# Shaping a nanobody against ferredoxin

The target is a ferredoxin from Bacillaceae, one of a family of small iron-sulfur electron carriers.

Target sequence: MVYQIHIGGEIFSCGESVDLLKAARSHQVKIPYGCANGGCGMCKVKIQKGEYKIGLCSKGALSDEERQQGYVLACKTYPLSHLIGDLVE

Starting nanobody: QLQLVESGGGLVQAGGSLRLSCTASGSAYPMGWFRQGPGKEREFVASIFVKSGFIYYADSVKGRFTISRDNAKNTLYLQMNSLKSEDTAVYYCAANSLTSGGKIDMHWGKGTRVTVSS

The two are predicted to dock like this:
């Protein structure tokens, strides 16, 4: 399935097997990043609505508490529905 | 255009300390430090989100390095204690700038060299 992703006023399509950062970049939508491999936390965004799956990433970059509050790393997150979220400042 | 200027690099003995600074010409979110050692790929060191206060460190520097920011001066710091020869690298300041309409640009400084001698 391909889903519509709304983050920070930007809209892009993302298939369920592609991470949000890669999909955003392929549609020329810029999401903050540094390492793009789940270790630095700089691609952190907050998902407000929708379902998603989180891949392997550093506990130091995304804590269990942050996950429960809807924070994700875009480079390790895969959509399971349409998503609505915001950039982290 | 966001510009990042690093300073504070130099030659230091193992076990010593050094403080790096990075001054940003405008608002930047998030900010971080990366480094590139001789013959190695650039690696993450530390990052900070300015408003939320989230801070992250690479495992190799945790407990020895401290990232901080002076919001009034738009300046990012990296306090490096208990330095090891493995910390020898060019250190890069990195920042993301947020523009009107939610678009973000990624920026890098030119780097500052840190050499740790035994």
């Amino acid at each position: 399935m391909v889903y519509q992703i709304h983050i920070g006023g930007e809209i892009f399509s993302c298939g369920e097997s592609v991470d949000l950062l890669k999909a955003a970049r392929s549609h020329q939508v810029k999401i903050p990043y540094g390492c793009a491999n789940g270790g630095c936390g700089m691609c952190k965004v907050k998902i407000q609505k929708g379902e998603y799956k989180i891949g392997l990433c550093s506990k130091g970059a995304l804590s269990d508490e942050e996950r429960q509050q809807g924070y994700v790393l875009a480079c390790k997150t895969y959509p399971l529905s349409h998503l609505i979220g915001d950039l982290v400042e | 255009q966001l510009q990042l200027v690093e300073s504070g690099g130099g030659l230091v003995q193992a076990g010593g300390s050094l403080r790096l600074s990075c001054t940003a010409s405008g608002s930047a979110y998030p900010m971080g430090w990366f480094r590139q050692g001789p013959g190695k790929e650039r690696e993450f060191v530390a990052s900070i989100f300015v408003k939320s206060g989230f801070i992250y460190y690479a495992d190799s520097v945790k407990g020895r390095f401290t990232i901080s920011r002076d919001n009034a001066k738009n300046t990012l710091y990296l306090q490096m204690n208990s330095l090891k020869s493995e910390d020898t690298a060019v250190y890069y300041c990195a920042a993301n700038s947020l523009t009107s309409g939610g678009k973000i640009d990624m920026h890098w400084g030119k780097g500052t060299r840190v050499t740790v001698s035994s």

Numbering is sequential along each chain. The site is mostly loops, including target P32 to G34, G39 to C43 and the terminal V88 and E89, along with target K44 on a strand. Target residues are labelled as such; all others are the binder's. Every structure and outcome here comes from comparing computed models, not from measurement.

## 1. Y29F/F49Y

This candidate is predicted to leave the binder just as able to bind. F29 reaches target E89, and the new hydroxyl lets Y49 hydrogen-bond to the backbone of target G41, M42 and K44. These contacts bring no clear gain, so the start remains the working design.

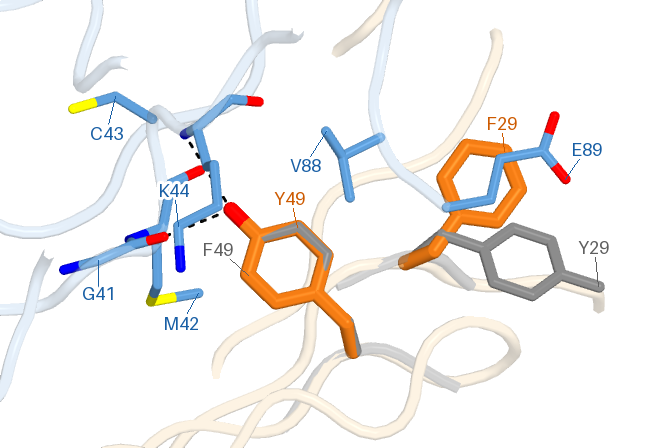
F49Y and Y29F, with old side chains gray and new ones orange, near target G41, M42, K44 and E89 in blue. Dashes in these pictures mark polar contacts in a single prediction; a bond that most other predictions lack is treated as absent in the text.

## 2. F54S/L98R/G101S/D105E

The complex is expected to be looser than with the working design. Its pose is uncertain. Only F54 had steady contacts, against target K44, E66, Y71 and V88, so losing that ring is a plausible cause.

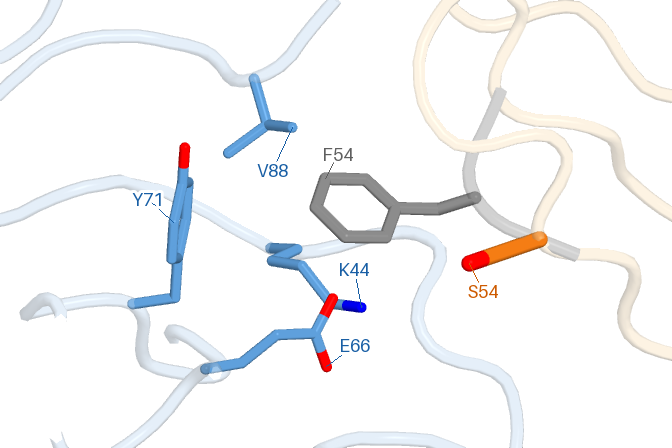
F54S beside target K44, E66, Y71 and V88.

## 3. M31V/S47A/G101D

Under these mutations, the predicted interface weakens. No reliable pose emerges. Alanine lacks the hydroxyl S47 offered to the backbone of target C40, though either other mutation could contribute.

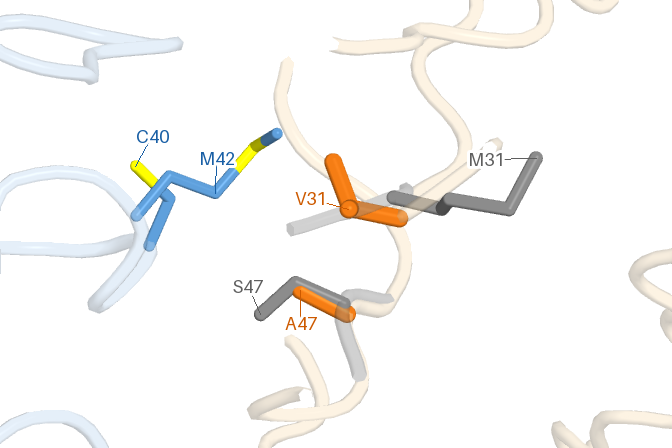
S47A and M31V, laid onto the earlier pose, near target C40 and M42.

## 4. P30W/F49D/G102S

In the model, these mutations make the binder less sticky. Its placement is unclear. Aspartate may be repelled by target E89, and tryptophan may crowd target P32 and M42, where P30 rested.

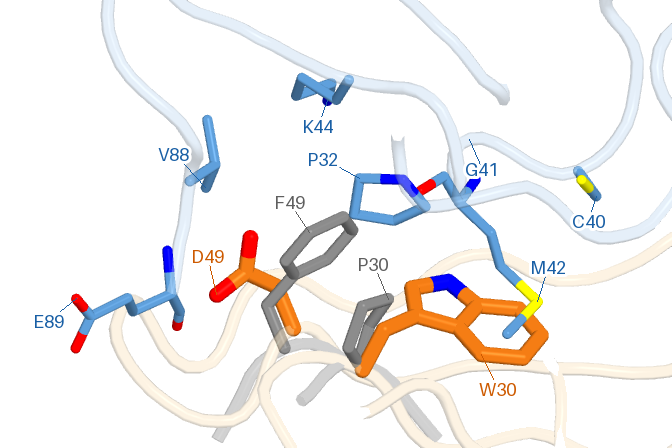
F49D and P30W, laid onto the earlier pose, near target P32, M42 and E89.

## 5. S47V/A94F/M106L

This candidate looks like a worse binder in the prediction. The pose is unresolved, but the S47 hydroxyl is again missing. Replacing M106, which lay against target Y33 and G34, or enlarging A94 could also hurt.

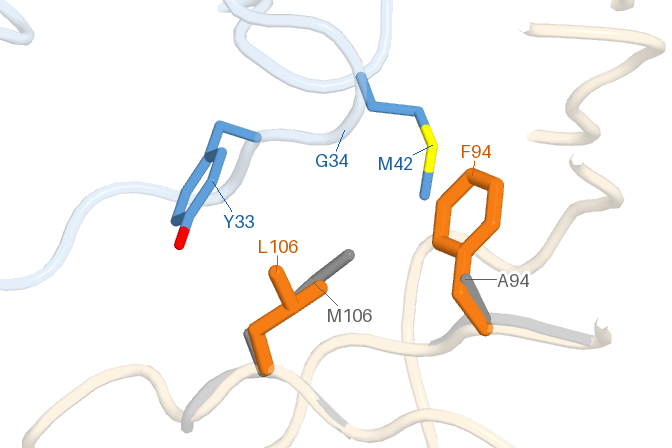
M106L and A94F, laid onto the earlier pose, near target Y33, G34 and M42.

## 6. Y29F/F49Y/L98R

These mutations are predicted to leave the binder better able to bind, and it becomes the working design. F29 again meets target E89, and Y49 bonds to the backbone of target G41, M42 and K44. Only L98R separates this from candidate 1, yet R98 merely grazes target L87. Contacts do not explain the gain; attraction to the target's acidic tail might.

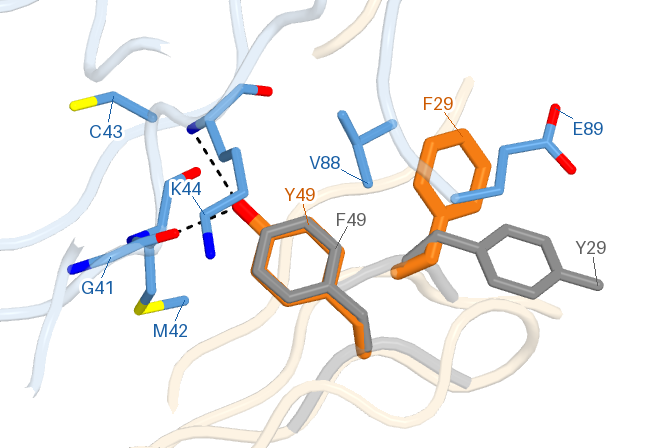
F49Y and Y29F with target G41, M42, K44 and E89.

## 7. M31I/F54R

The complex is expected to be far looser. No dependable pose is found. M31 only brushed target M42, so the likelier cost is losing F54's packing around target Y71 and V88.

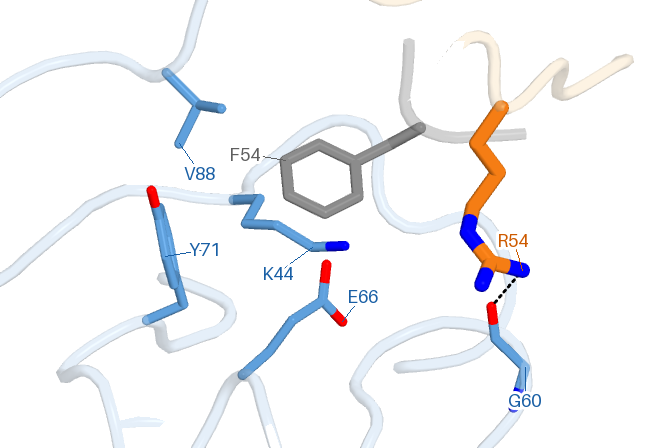
F54R near target K44, E66, Y71 and V88.

## 8. P30L/S52R/M106E

The computed interface becomes stronger, and all three mutations are kept. L30 retains the nonpolar contact with target P32 and M42. R52 keeps its backbone bond to target E89 and adds a hydrogen bond to target Y71. Position 106 leaves target Y33 to form a salt bridge with target R25. Credit cannot be divided. S47 loses its bond to target C40, so that bond appears dispensable here.

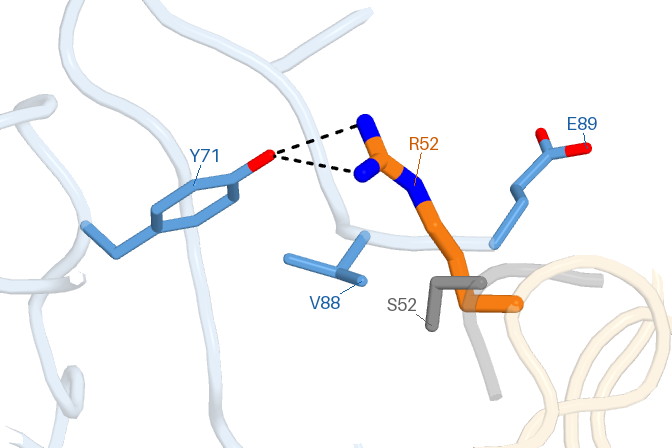
S52R with target Y71, V88 and E89.

## 9. Y49F/G102T

As modelled, the binder is no more or less sticky, and the working design stands. F49 gives up its hydrogen bonds but packs against target M42, while T102 meets target G9. Packing may offset the lost polar contacts, which include K103's salt bridge to target E10.

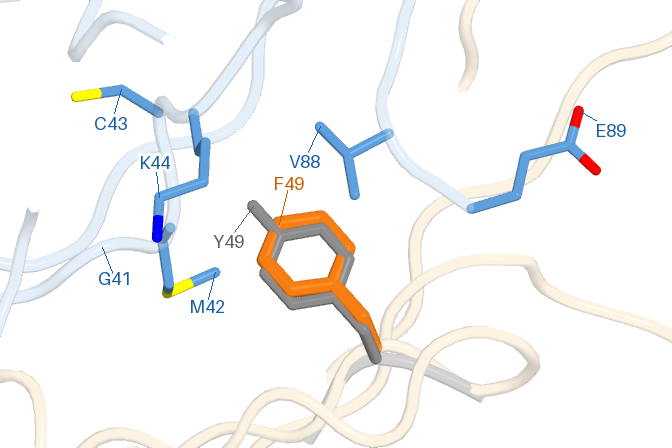
Y49F near target G41, M42, V88 and E89.

## 10. K51R/N96Q/I104V

The prediction looks neither better nor worse, so nothing is kept. R51 gains a salt bridge to target E89, and Q96 stays on target P32. V104 trades target E10 and L87 for target P32. These conservative changes seem to balance.

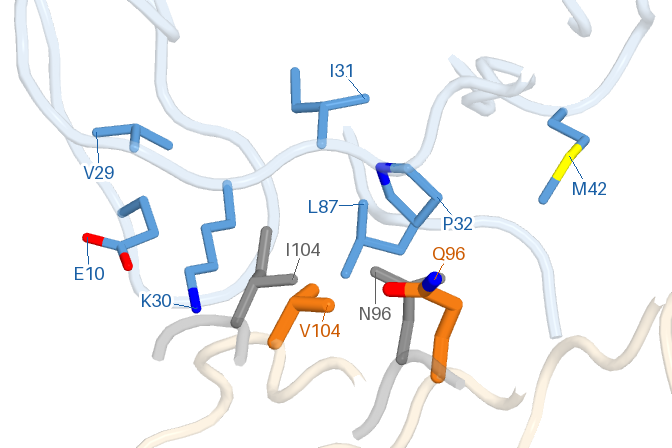
I104V and N96Q near target E10, K30, P32 and L87.

## 11. Y49F/K103R/I104V

This candidate is predicted to bind about as well and is set aside. F49 again swaps hydrogen bonds for packing, and V104 reaches target P32. Salt bridges from 103 to target E10 and from E106 to target R25 disappear, suggesting neither is essential.

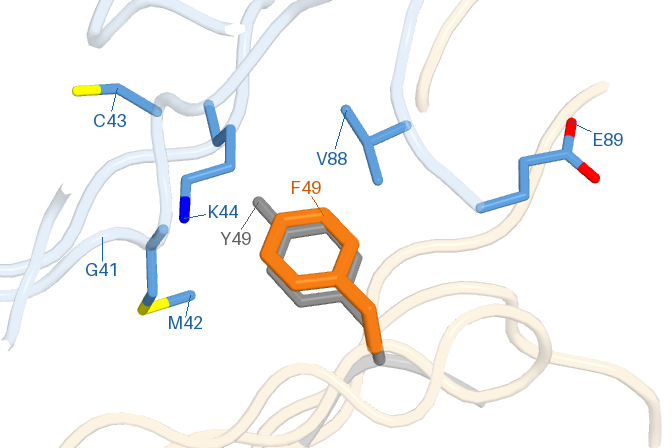
Y49F beside target G41, M42, K44 and V88.

## 12. Y56F/N96R

The modelled complex is far looser. Its geometry is uncertain. Phenylalanine removes the hydroxyl with which Y56 bonded to target K44, while arginine brings charge to a position facing nonpolar target P32. Either could be responsible.

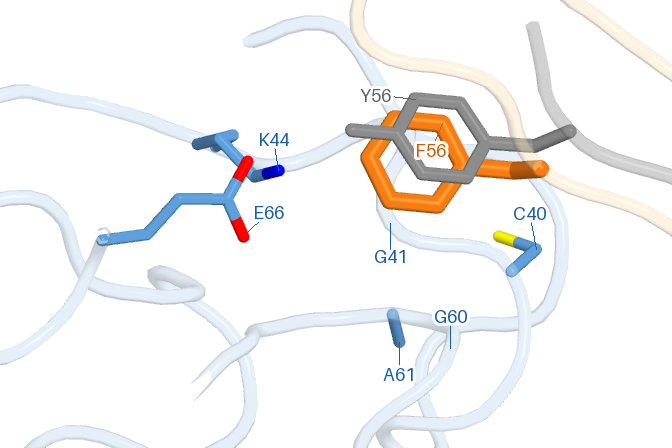
Y56F near target C40, G41, K44 and A61.

## 13. F54S/N96F

Under this pair, the predicted interface strengthens, and both join the working design. F96 keeps target P32 and adds target M42, a nonpolar pair suited to an aromatic ring. S54 makes no lasting contact, but F54 was by now only skimming the target. That may explain why its removal is tolerated here, unlike in candidates 2 and 7.

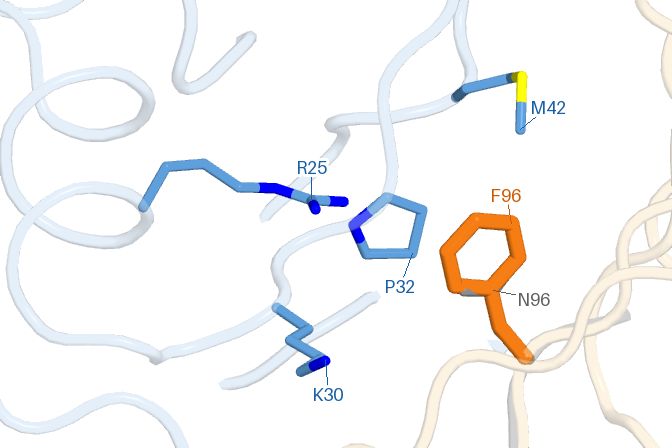
N96F with target P32 and M42.

## 14. S47Y/Y49E/Y56H/I104N

These mutations render the modelled binder far less sticky. E49 loses steady contact, H56 only grazes target C40 and G60, and N104 lets go of target E10 and I31. Y47 gains bonds to the backbone of target C40 and G41, apparently too little to replace the original tyrosines.

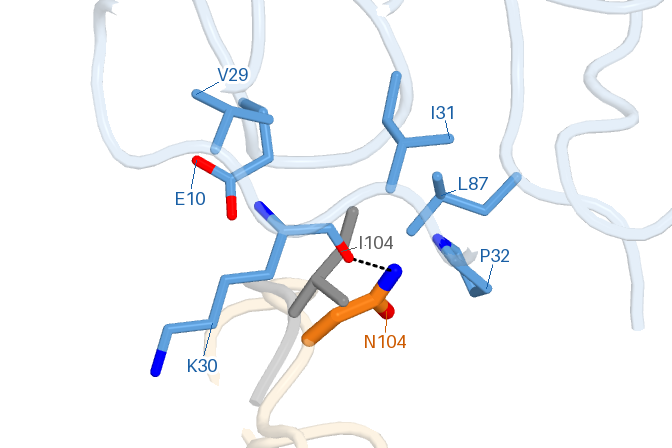
I104N near target E10, K30, I31 and L87.

## 15. F29N/Y49F/Y56S

In the prediction, this looks like a far worse binder. N29 loses the packing on target P32 and L87, and S56 keeps only target C40. Since Y49F was tolerated in candidates 9 and 11, the missing rings at 29 and 56 are the likelier causes.

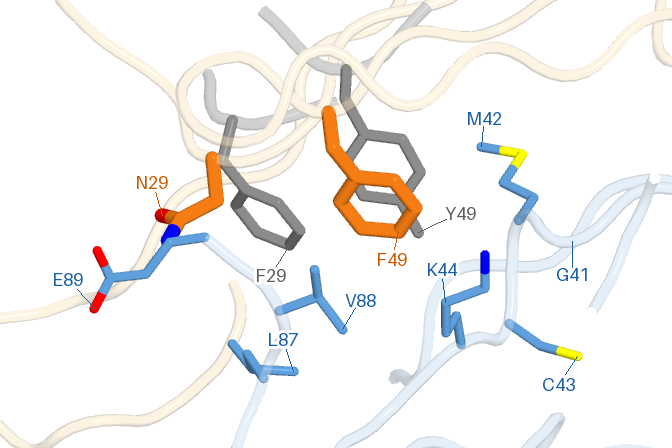
Y49F and F29N near target M42, K44, L87 and E89.

## 16. F29Y/R52H/Y56K

This candidate is predicted to be less able to bind. Y29 leaves target P32, and H52 lacks the salt bridge R52 now makes to target E66. K56 bonds to the backbone of target G60 instead of target K44, whose like charge may repel it. Y49's hydrogen bonds also vanish.

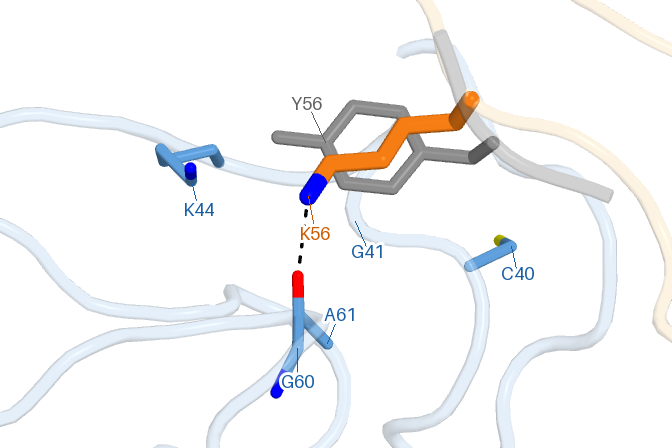
Y56K beside target C40, K44 and G60.

## 17. F29A/S47N/G102L/I104L

The complex is expected to be far looser. The binder cannot be placed reliably. Alanine removes the F29 ring, and leucine may distort the loop where flexible G102 bonded to the backbone of target G9, but no cause is isolated.

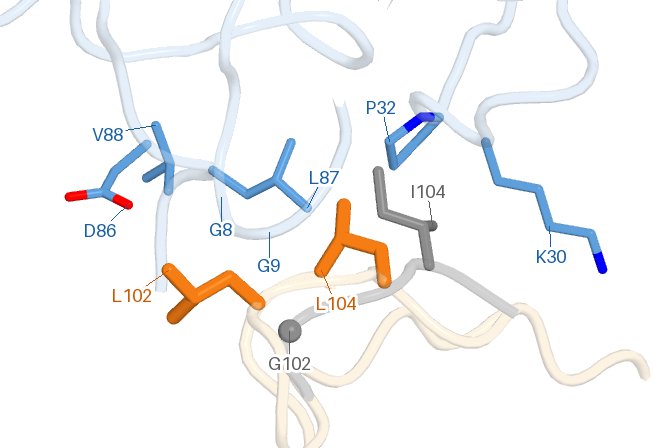
I104L and G102L near target G9, K30 and L87.

## 18. K51Y/I55T/K103R/I104V

The computed interface becomes stronger, and these mutations are kept. Y51 packs against target E89, where K51 had lost its hold, while T55 makes no steady contact. R103 touches target E10 without a salt bridge, V104 shifts toward target P32, and Y49 regains its bond to target K44. K103R/I104V brought no net gain in candidate 11, which hints at Y51 without isolating it.

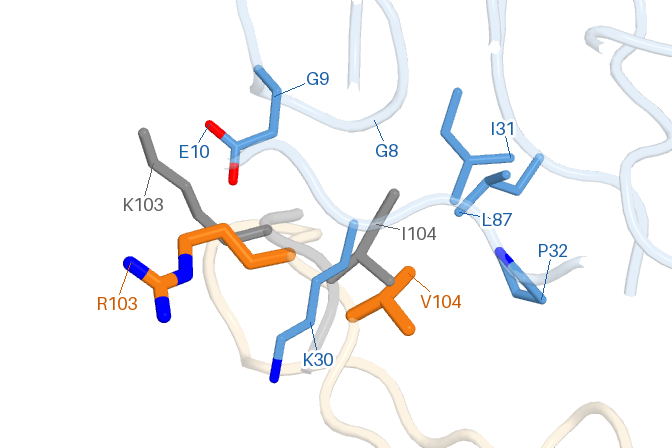
I104V and K103R near target E10, K30 and P32.

## What this target wants

Candidate 18 is the best overall, predicted to bind far better than the start, with moderate confidence in its interface. It carries Y29F/P30L/F49Y/K51Y/S52R/F54S/I55T/N96F/L98R/K103R/I104V/M106E.

Final sequence: QLQLVESGGGLVQAGGSLRLSCTASGSAFLMGWFRQGPGKEREFVASIYVYRGSTYYADSVKGRFTISRDNAKNTLYLQMNSLKSEDTAVYYCAAFSRTSGGRVDEHWGKGTRVTVSS

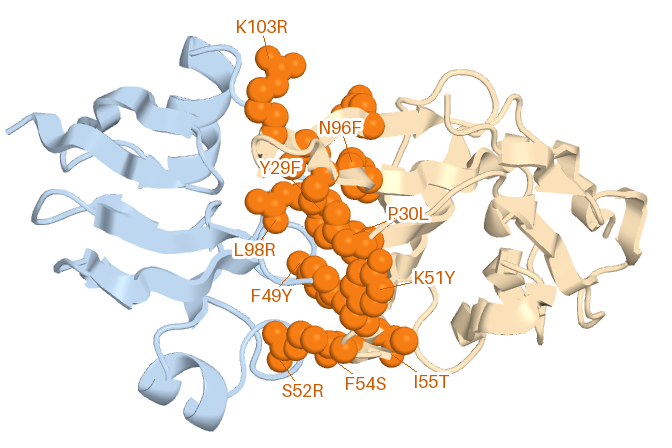
The final complex, with the target pale blue, the binder pale orange and side chains that differ from the start as orange spheres.

The predictions favor nonpolar cover over target P32 and M42, supplied by F29, L30, F34, F44, F96 and V104. Around target G41 and K44, they favor tyrosine at 56 and a ring at 49, where tyrosine bonds to exposed backbone and phenylalanine is tolerated. At the acidic edge, they favor arginines at 52 and 98, pairing with target E66, D86 and E89, with Y51 packing alongside.

They disfavor acids at 49, small side chains at 29, and replacing S47 or Y56. Removing F54 appears costly while it is well packed. Because the mutations came in groups, these preferences remain inferences.